# Shaping a minibinder against QueH

The target is the bacterial epoxyqueuosine reductase QueH: MISSSSLLLHCCCGPCATASIDRFVQLGYKVVPYFFNPNIEPSDERKRRLDAFLVVCQSKMLTPIVEDHPDYSHKRGQDRCFSCYSVRLERAKLAAQRFGLEFFSTSLLISPYQKHELIKQVGSGLEGFVYEDLRPFYKDSQQQAKELGIYRQKYCACLESLEESKWLAKRKSEMKRQKSGPTEEWVPRWLVK

We start from this 63-residue minibinder: MKKTLYDILLEVLRKGPFIVVDENGIEIRDEEDLEEYLRKNGDGERFYLILTEDGIIIIKRIR

The predicted pose of the binder on its target:
């Protein structure tokens, strides 16, 4: 039986949407891309990611849904990631229901920098969630983004991750300038698992 | 493509109580309104849908 099931795909950004859309289409879904990312800071960054996402959807001849939201008050600390995943996946489920779409998933599952097991945990508690390990397609997503000339972000989304990404970029630049630095890589704890 | 927007909104228009409007606030009430909208606005343009907190769906053109 050929699946004709509809799937709403939460997309965190343009690059992650490229190969994530392709994979769910390959699996037989009619994909409806969905953008709801109230966690993205600052607002200029959200606009840049939205614009890139729209270019991707246009290139794949898909009509996305963009959910409007009030200002989002960010949590800080250890439970921040759980809260951010929960808000986005719960709203994705509701949007799928409103548009009569049977299933939903998230392009967050493509990123090696996301807390993959936590996303799976949050999603498994939501009816209609389809888990797919998209990480094998990460390199393809980056290549597609490059070919489209769209914005490729350097940090997760929040002010805390922005400060961590600035630190990492500074460290990487310093190691490259020295050339004789160690090949092993020390990473901040927020980049681990 | 017109059929992608049409397919998404057709389910919404058939099933009930959501309000669909164009960029000018004019309601798209049924299939006939949607077909007329696409005829007037549609060939070659790309669209996206804004879902508001109140459950209103706004058809937007990209750019």
């Amino acid at each position: 039986m050929i699946s004709s099931s509809s799937l709403l795909l939460h997309c965190c950004c343009g690059p992650c949407a490229t190969a994530s859309i392709d994979r769910f289409v390959q699996l037989g879904y009619k994909v409806v891309p969905y953008f709801f990312n109230p966690n993205i800071e600052p607002s200029d960054e959200r606009k840049r990611r939205l614009d890139a996402f729209l270019v991707v959807c246009q290139s794949k001849m898909l009509t996305p849904i963009v959910e409007d939201h009030p200002d989002y008050s960010h949590k800080r600390g250890q439970d921040r990631c759980f809260s951010c995943y929960s808000v986005r996946l719960e709203r994705a489920k509701l949007a799928a229901q409103r548009f009569g779409l049977e299933f939903f998933s998230t392009s967050l599952l493509i990123s090696p920098y996301q807390k993959h097991e936590l996303i799976k945990q949050v999603g498994s508690g939501l009816e209609g969630f389809v888990y797919e390990d998209l990480r094998p397609f990460y390199k393809d997503s980056q290549q597609q983004a490059k070919e489209l000339g769209i914005y490729r972000q350097k940090y997760c989304a929040c002010l805390e991750s922005l400060e961590e990404s600035k630190w990492l970029a500074k460290r990487k630049s310093e190691m490259k300038r020295q050339k004789s630095g160690p090949t092993e890589e020390w990473v901040p704890r927020w980049l681990v698992k | 493509m017109k059929k992608t927007l049409y397919d998404i909104l057709l389910e919404v228009l058939r099933k009930g109580p959501f309000i669909v409007v164009d960029e000018n606030g004019i309601e798209i009430r049924d299939e006939e309104d949607l077909e007329e909208y696409l005829r007037k606005n549609g060939d070659g343009e790309r669209f996206y849908l804004i879902l508001t907190e109140d459950g209103i769906i706004i058809i937007k053109r990209i750019r």

The site spans the target's strand from Ile65 to Asp68, the loop before it, and helices carrying Leu54, Gln58, Arg98 and Phe99. The binder's second strand pairs with this stretch, while its first helix rests on target Val32, Thr63 and Phe99. Every structure and outcome here is a model's prediction, not an experimental result.

## 1. Binder positions 5 and 49

We begin with p.Leu5Ser/p.Leu49Tyr. Leu5 rests on target Thr63. Leu49 forms backbone hydrogen bonds with target Pro64 and Val66 and packs against Ile65 and Phe99.

The calculation disfavors this design and finds no reliable pose. Serine may give up greasy contact, or tyrosine may crowd the interface.

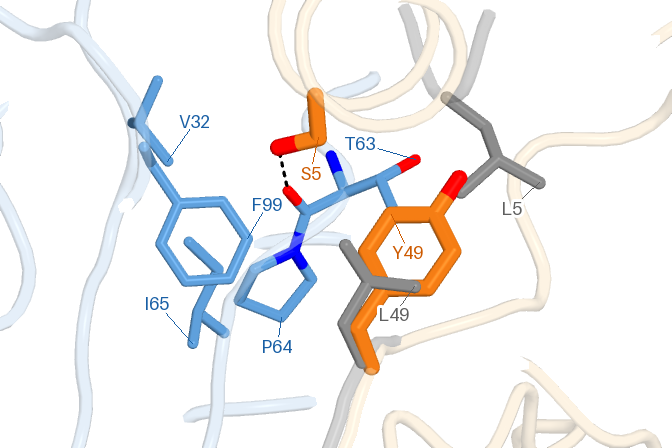
Here is p.Leu5Ser/p.Leu49Tyr near target Thr63, Ile65 and Phe99, with old side chains gray, new ones orange and target residues blue. Dashes in these pictures mark polar contacts in a single prediction; the discussion ignores those that don't recur across predictions.

## 2. Binder positions 51 and 57

Next comes p.Leu51Val/p.Ile57Phe. Leu51 pairs its backbone with target Val66 and Asp68 and touches Glu67 and Arg98. Ile57 leans on target Phe99.

This design is strongly disfavored, and its placement is uncertain. A ring at 57 might not fit beside Phe99, but we cannot separate the substitutions.

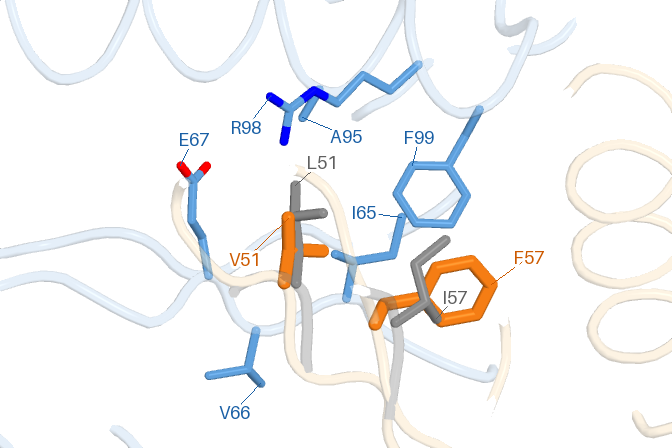
The p.Leu51Val/p.Ile57Phe design is overlaid on the earlier pose, near target Val66, Arg98 and Phe99.

## 3. Binder positions 46, 47 and 49

Consider p.Arg46Gln/p.Phe47Ser/p.Leu49Trp. Arg46 lies against target Gln58, Phe47 grazes Thr63 and Pro64, and Leu49 meets Ile65 and Phe99.

The design is disfavored, again without a trustworthy pose. As in design 1, a large aromatic at 49 is one suspect.

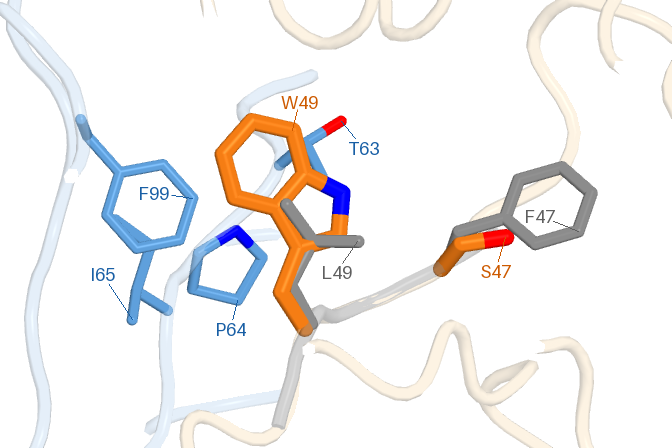
We see p.Phe47Ser/p.Leu49Trp beside target Thr63, Pro64, Ile65 and Phe99.

## 4. Binder positions 3, 27 and 55

Now take p.Lys3Leu/p.Glu27Gln/p.Gly55Asp. Lys3 and Glu27 make no lasting target contact, and Gly55 only brushes target Arg98.

The calculation strongly favors this design, making it the current lead. Leu3 packs against target Lys30 and Val32, Asp55 forms a salt bridge with Arg98, and Gln27 stays clear. Both the hydrophobic contact and the charge pair plausibly help.

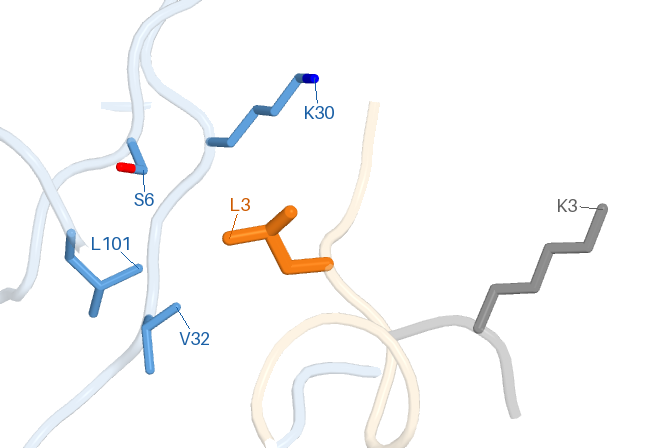
With the old binder overlaid on the new pose, p.Lys3Leu appears near target Lys30 and Val32.

## 5. Binder positions 2 and 53

In p.Lys2Arg/p.Glu53Pro, the original Lys2 hydrogen-bonds to the backbone of target Lys60 and touches Met61 and Leu62. Glu53 contacts target Pro70.

This pair is favored and joins the current lead. Arg2 keeps the packing but bonds to Met61's backbone instead, while Pro53 settles on target Asp68. Binder Met1 and Ile62 also reach target Lys30 and Leu54, respectively. Proline may stiffen the turn while removing a negative charge near Asp68.

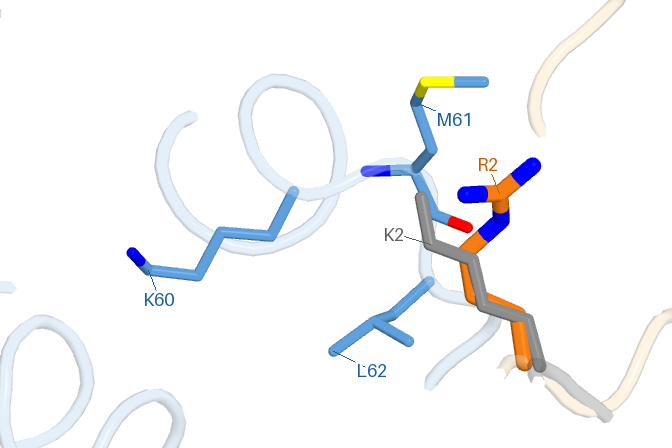
This view shows p.Lys2Arg with target Lys60, Met61 and Leu62.

## 6. Binder positions 47 and 49

We turn to p.Phe47His/p.Leu49Phe. Phe47 skims target Leu62 through Pro64, and Leu49 packs on Ile65 within the strand pairing.

The result is strongly disfavored. His47 makes little contact. Phe49 keeps the backbone bonds and adds target Thr63, which binder Ile8 loses. The ring may be displacing the first helix, although histidine could share the blame.

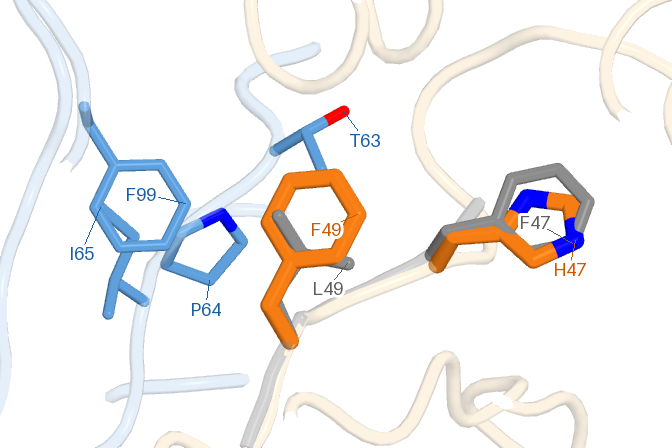
Target Thr63, Pro64, Ile65 and Phe99 accompany p.Phe47His/p.Leu49Phe.

## 7. Binder positions 17, 51 and 59

The substitutions here are p.Pro17Ile/p.Leu51Val/p.Ile59Val. Pro17 and Ile59 have no steady target partner. Leu51 pairs with target Val66 and Asp68 and touches Glu67.

Favored by the calculation, this becomes the current lead. Ile17 packs on target Arg98, Val51 keeps the pairing and meets Phe99, and Val59 remains uninvolved. Binder Lys15 gains target Arg98 and Gly100, and binder Phe18 gains Phe99, though Ile62 leaves Leu54.

Closer packing around Arg98 and Phe99 is a likely explanation. Valine's acceptance here also points toward Phe57 as the problem in design 2, although the backgrounds differ.

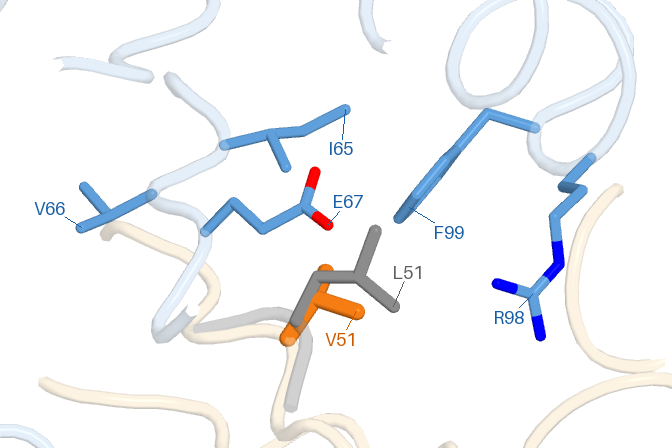
Here p.Leu51Val is drawn with target Val66, Glu67, Arg98 and Phe99.

## 8. Binder positions 35 and 46

Next is p.Glu35Lys/p.Arg46Asn. Glu35 has no regular target contact, while Arg46 rests on target Gln58 and Met61.

The calculation is essentially indifferent, so the current lead stays. Lys35 remains off the interface, Asn46 hydrogen-bonds to Gln58, and binder Glu45 picks up Met61. The exchange seems roughly even.

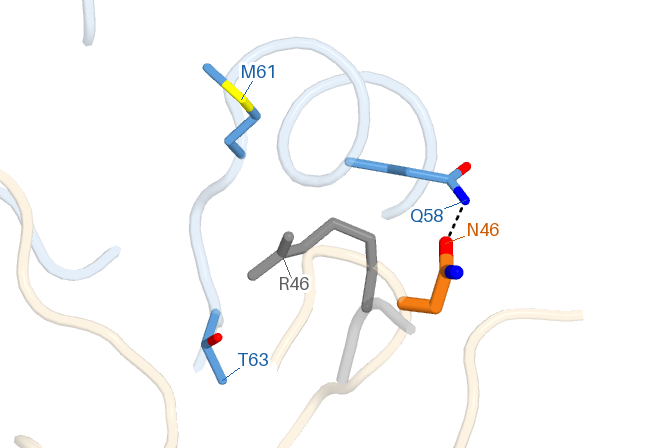
We see p.Arg46Asn near target Gln58, Met61 and Thr63.

## 9. Binder positions 18, 48 and 52

Consider p.Phe18Trp/p.Tyr48Val/p.Thr52Val. Phe18 contacts target Arg98 and Phe99, Tyr48 covers Leu54, Pro64 and Val66, and Thr52 grazes Asp68.

This combination is disfavored. Both valines keep their predecessors' partners, and Trp18 adds a hydrogen bond to Arg98's backbone. However, binder Leu5, Lys15 and Pro53 lose target Thr63, Gly100 and Asp68, respectively. Valine may cover the hydrophobic patch less fully than tyrosine, or tryptophan may shift the binder.

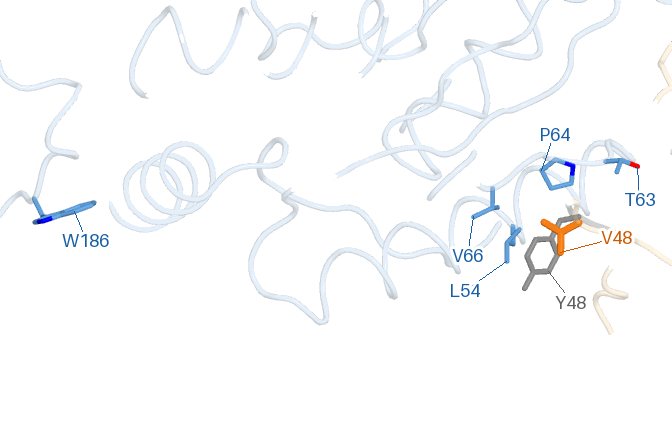
This close-up places p.Tyr48Val among target Leu54, Pro64 and Val66.

## 10. Binder positions 24, 46 and 47

Now comes p.Asn24Asp/p.Arg46Asn/p.Phe47Met. Asn24 lacks a steady partner, Arg46 touches target Gln58 and Met61, and Phe47 brushes Leu62 through Pro64.

The design is neither favored nor disfavored, and we keep the current lead. Asn46 bonds to and packs on Gln58, and binder Ile62 regains Leu54. Asp24 stays clear and Met47 remains marginal, which may explain the small effect.

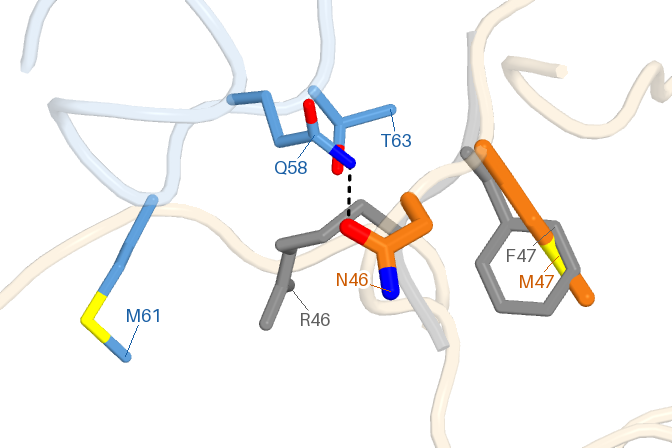
Target Gln58, Met61 and Thr63 are shown with p.Arg46Asn/p.Phe47Met.

## 11. Binder positions 52 and 55

In p.Thr52Val/p.Asp55Lys, the outgoing Thr52 skims target Asp68, and Asp55 holds the salt bridge to target Arg98.

The calculation strongly disfavors it. Val52 still skims Asp68, but Lys55 finds no stable partner. Binder Lys15 loses Arg98 and Gly100, and Phe18 loses Phe99. New contacts from binder Ile56 to Phe99 and binder Arg61 to Leu54 do not compensate.

Placing a positive charge near Arg98 is the likeliest cause, though Val52 also appears in disfavored design 9.

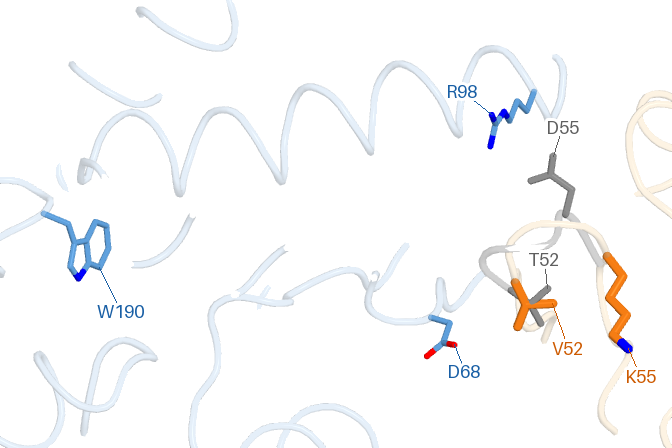
Here is p.Thr52Val/p.Asp55Lys beside target Asp68 and Arg98.

## 12. Binder positions 47, 50 and 63

Take p.Phe47Met/p.Ile50Leu/p.Arg63Gln. Phe47 grazes target Leu62 through Pro64, Ile50 grazes Val66 and Asp68, and Arg63 has no lasting contact.

It comes out about level with the current lead, which stands. Leu50 packs on Val66 and Asp68, while Met47 and Gln63 add little. Binder Gly44's backbone bonds to target Thr63, but binder Ile8, Arg46 and Ile62 lose Thr63, Met61 and Gln58, respectively. Gains and losses may cancel.

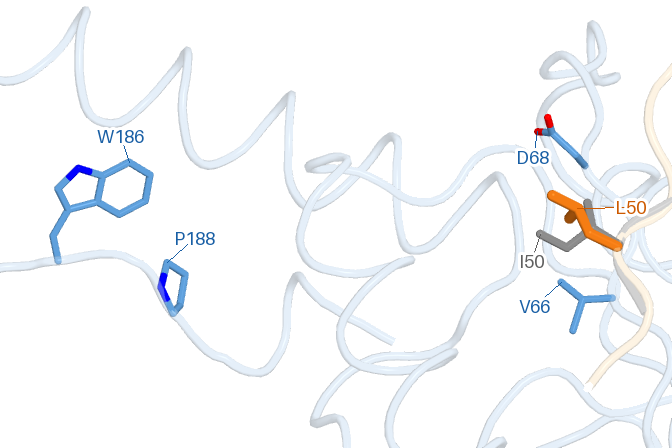
We see p.Ile50Leu near target Val66, Asp68 and Trp186.

## 13. Binder positions 2, 49 and 51

Next we have p.Arg2Glu/p.Leu49Asn/p.Val51Leu. Arg2 lies on target Met61 and Leu62. Leu49 and Val51 make the strand pairing, and Val51 also touches Phe99.

This design is heavily disfavored, with no dependable pose. Earlier leads carried Leu51, so suspicion falls on the charge reversal at 2 or on asparagine, which is polar and poorly suited to strands.

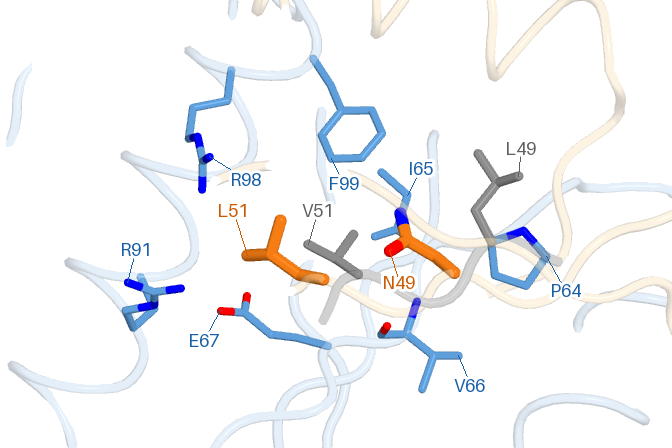
Overlaid on the earlier pose, p.Leu49Asn/p.Val51Leu appears with target Pro64, Ile65, Val66 and Phe99.

## 14. Binder positions 46 and 47

Here p.Arg46Asn/p.Phe47Met replaces the arginine resting on target Gln58 and Met61 and the phenylalanine brushing Leu62 through Pro64.

The calculation shows no real preference, leaving the current lead in place. Asn46 again bonds to Gln58, and Met47 hardly engages. The agreement with design 10 suggests that Asp24 matters little.

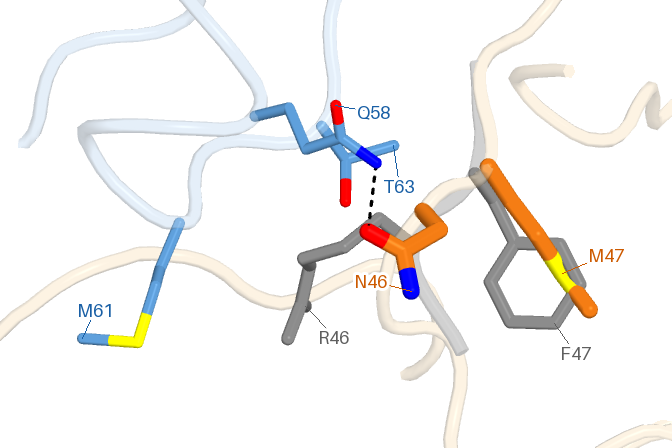
This view shows p.Arg46Asn/p.Phe47Met near target Gln58, Met61 and Thr63.

## 15. Binder positions 11 and 50

Consider p.Glu11Gln/p.Ile50Met. Glu11 lightly touches target Phe99 and Gly100, and Ile50 skims Val66 and Asp68.

The outcome is effectively a tie, and neither substitution is kept. Gln11 hydrogen-bonds to the backbone of Phe99 and Gly100, and Met50 packs on Val66. Binder Ile62 gains Leu54 while Arg46 loses Met61. These contacts do not explain the lack of improvement.

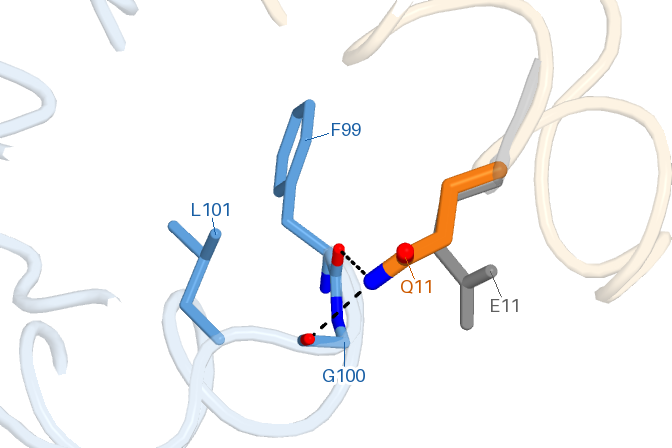
Target Phe99, Gly100 and Leu101 are drawn with p.Glu11Gln.

## What QueH asks of a binder

The best overall is design 7, which also carries the substitutions from designs 4 and 5: MRLTLYDILLEVLRKGIFIVVDENGIQIRDEEDLEEYLRKNGDGERFYLIVTPDDIIIVKRIR

The calculation strongly favors it over the start and predicts its interface with confidence.

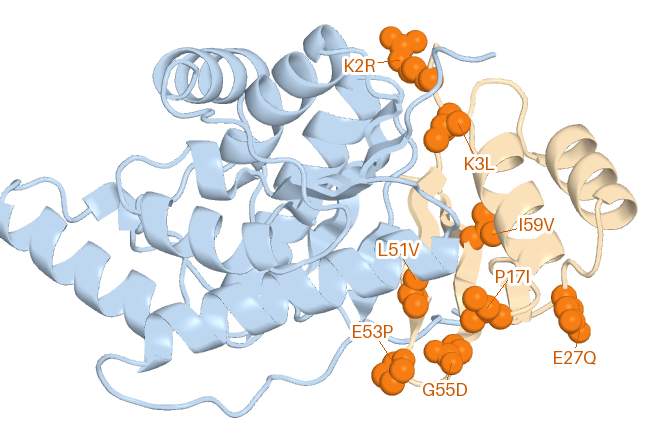
The whole final complex shows the target in pale blue, the binder in pale orange and the changed side chains as orange spheres.

The predictions favor a binder strand paired with target Pro64, Val66 and Asp68, carrying compact aliphatic side chains at 49 and 51. Beside it, binder Tyr48 covers target Leu54, Pro64 and Val66. Binder Ile8, Val12, Phe18, Val51 and Ile57 enclose target Phe99 with hydrophobic groups. Target Arg98 appears to want an acid at binder position 55, supported by packing from Lys15, Ile17 and Phe18.

At the edges, the favored design has Arg2, Leu3, Leu5 and Pro53. Positions 11, 46, 47 and 50 accept some alternatives without a predicted gain.

The predictions argue against aromatics or asparagine at 49 and lysine at 55, and less clearly against a ring at 57 or a small residue at 48. Because every design changes several positions, these preferences remain inferences.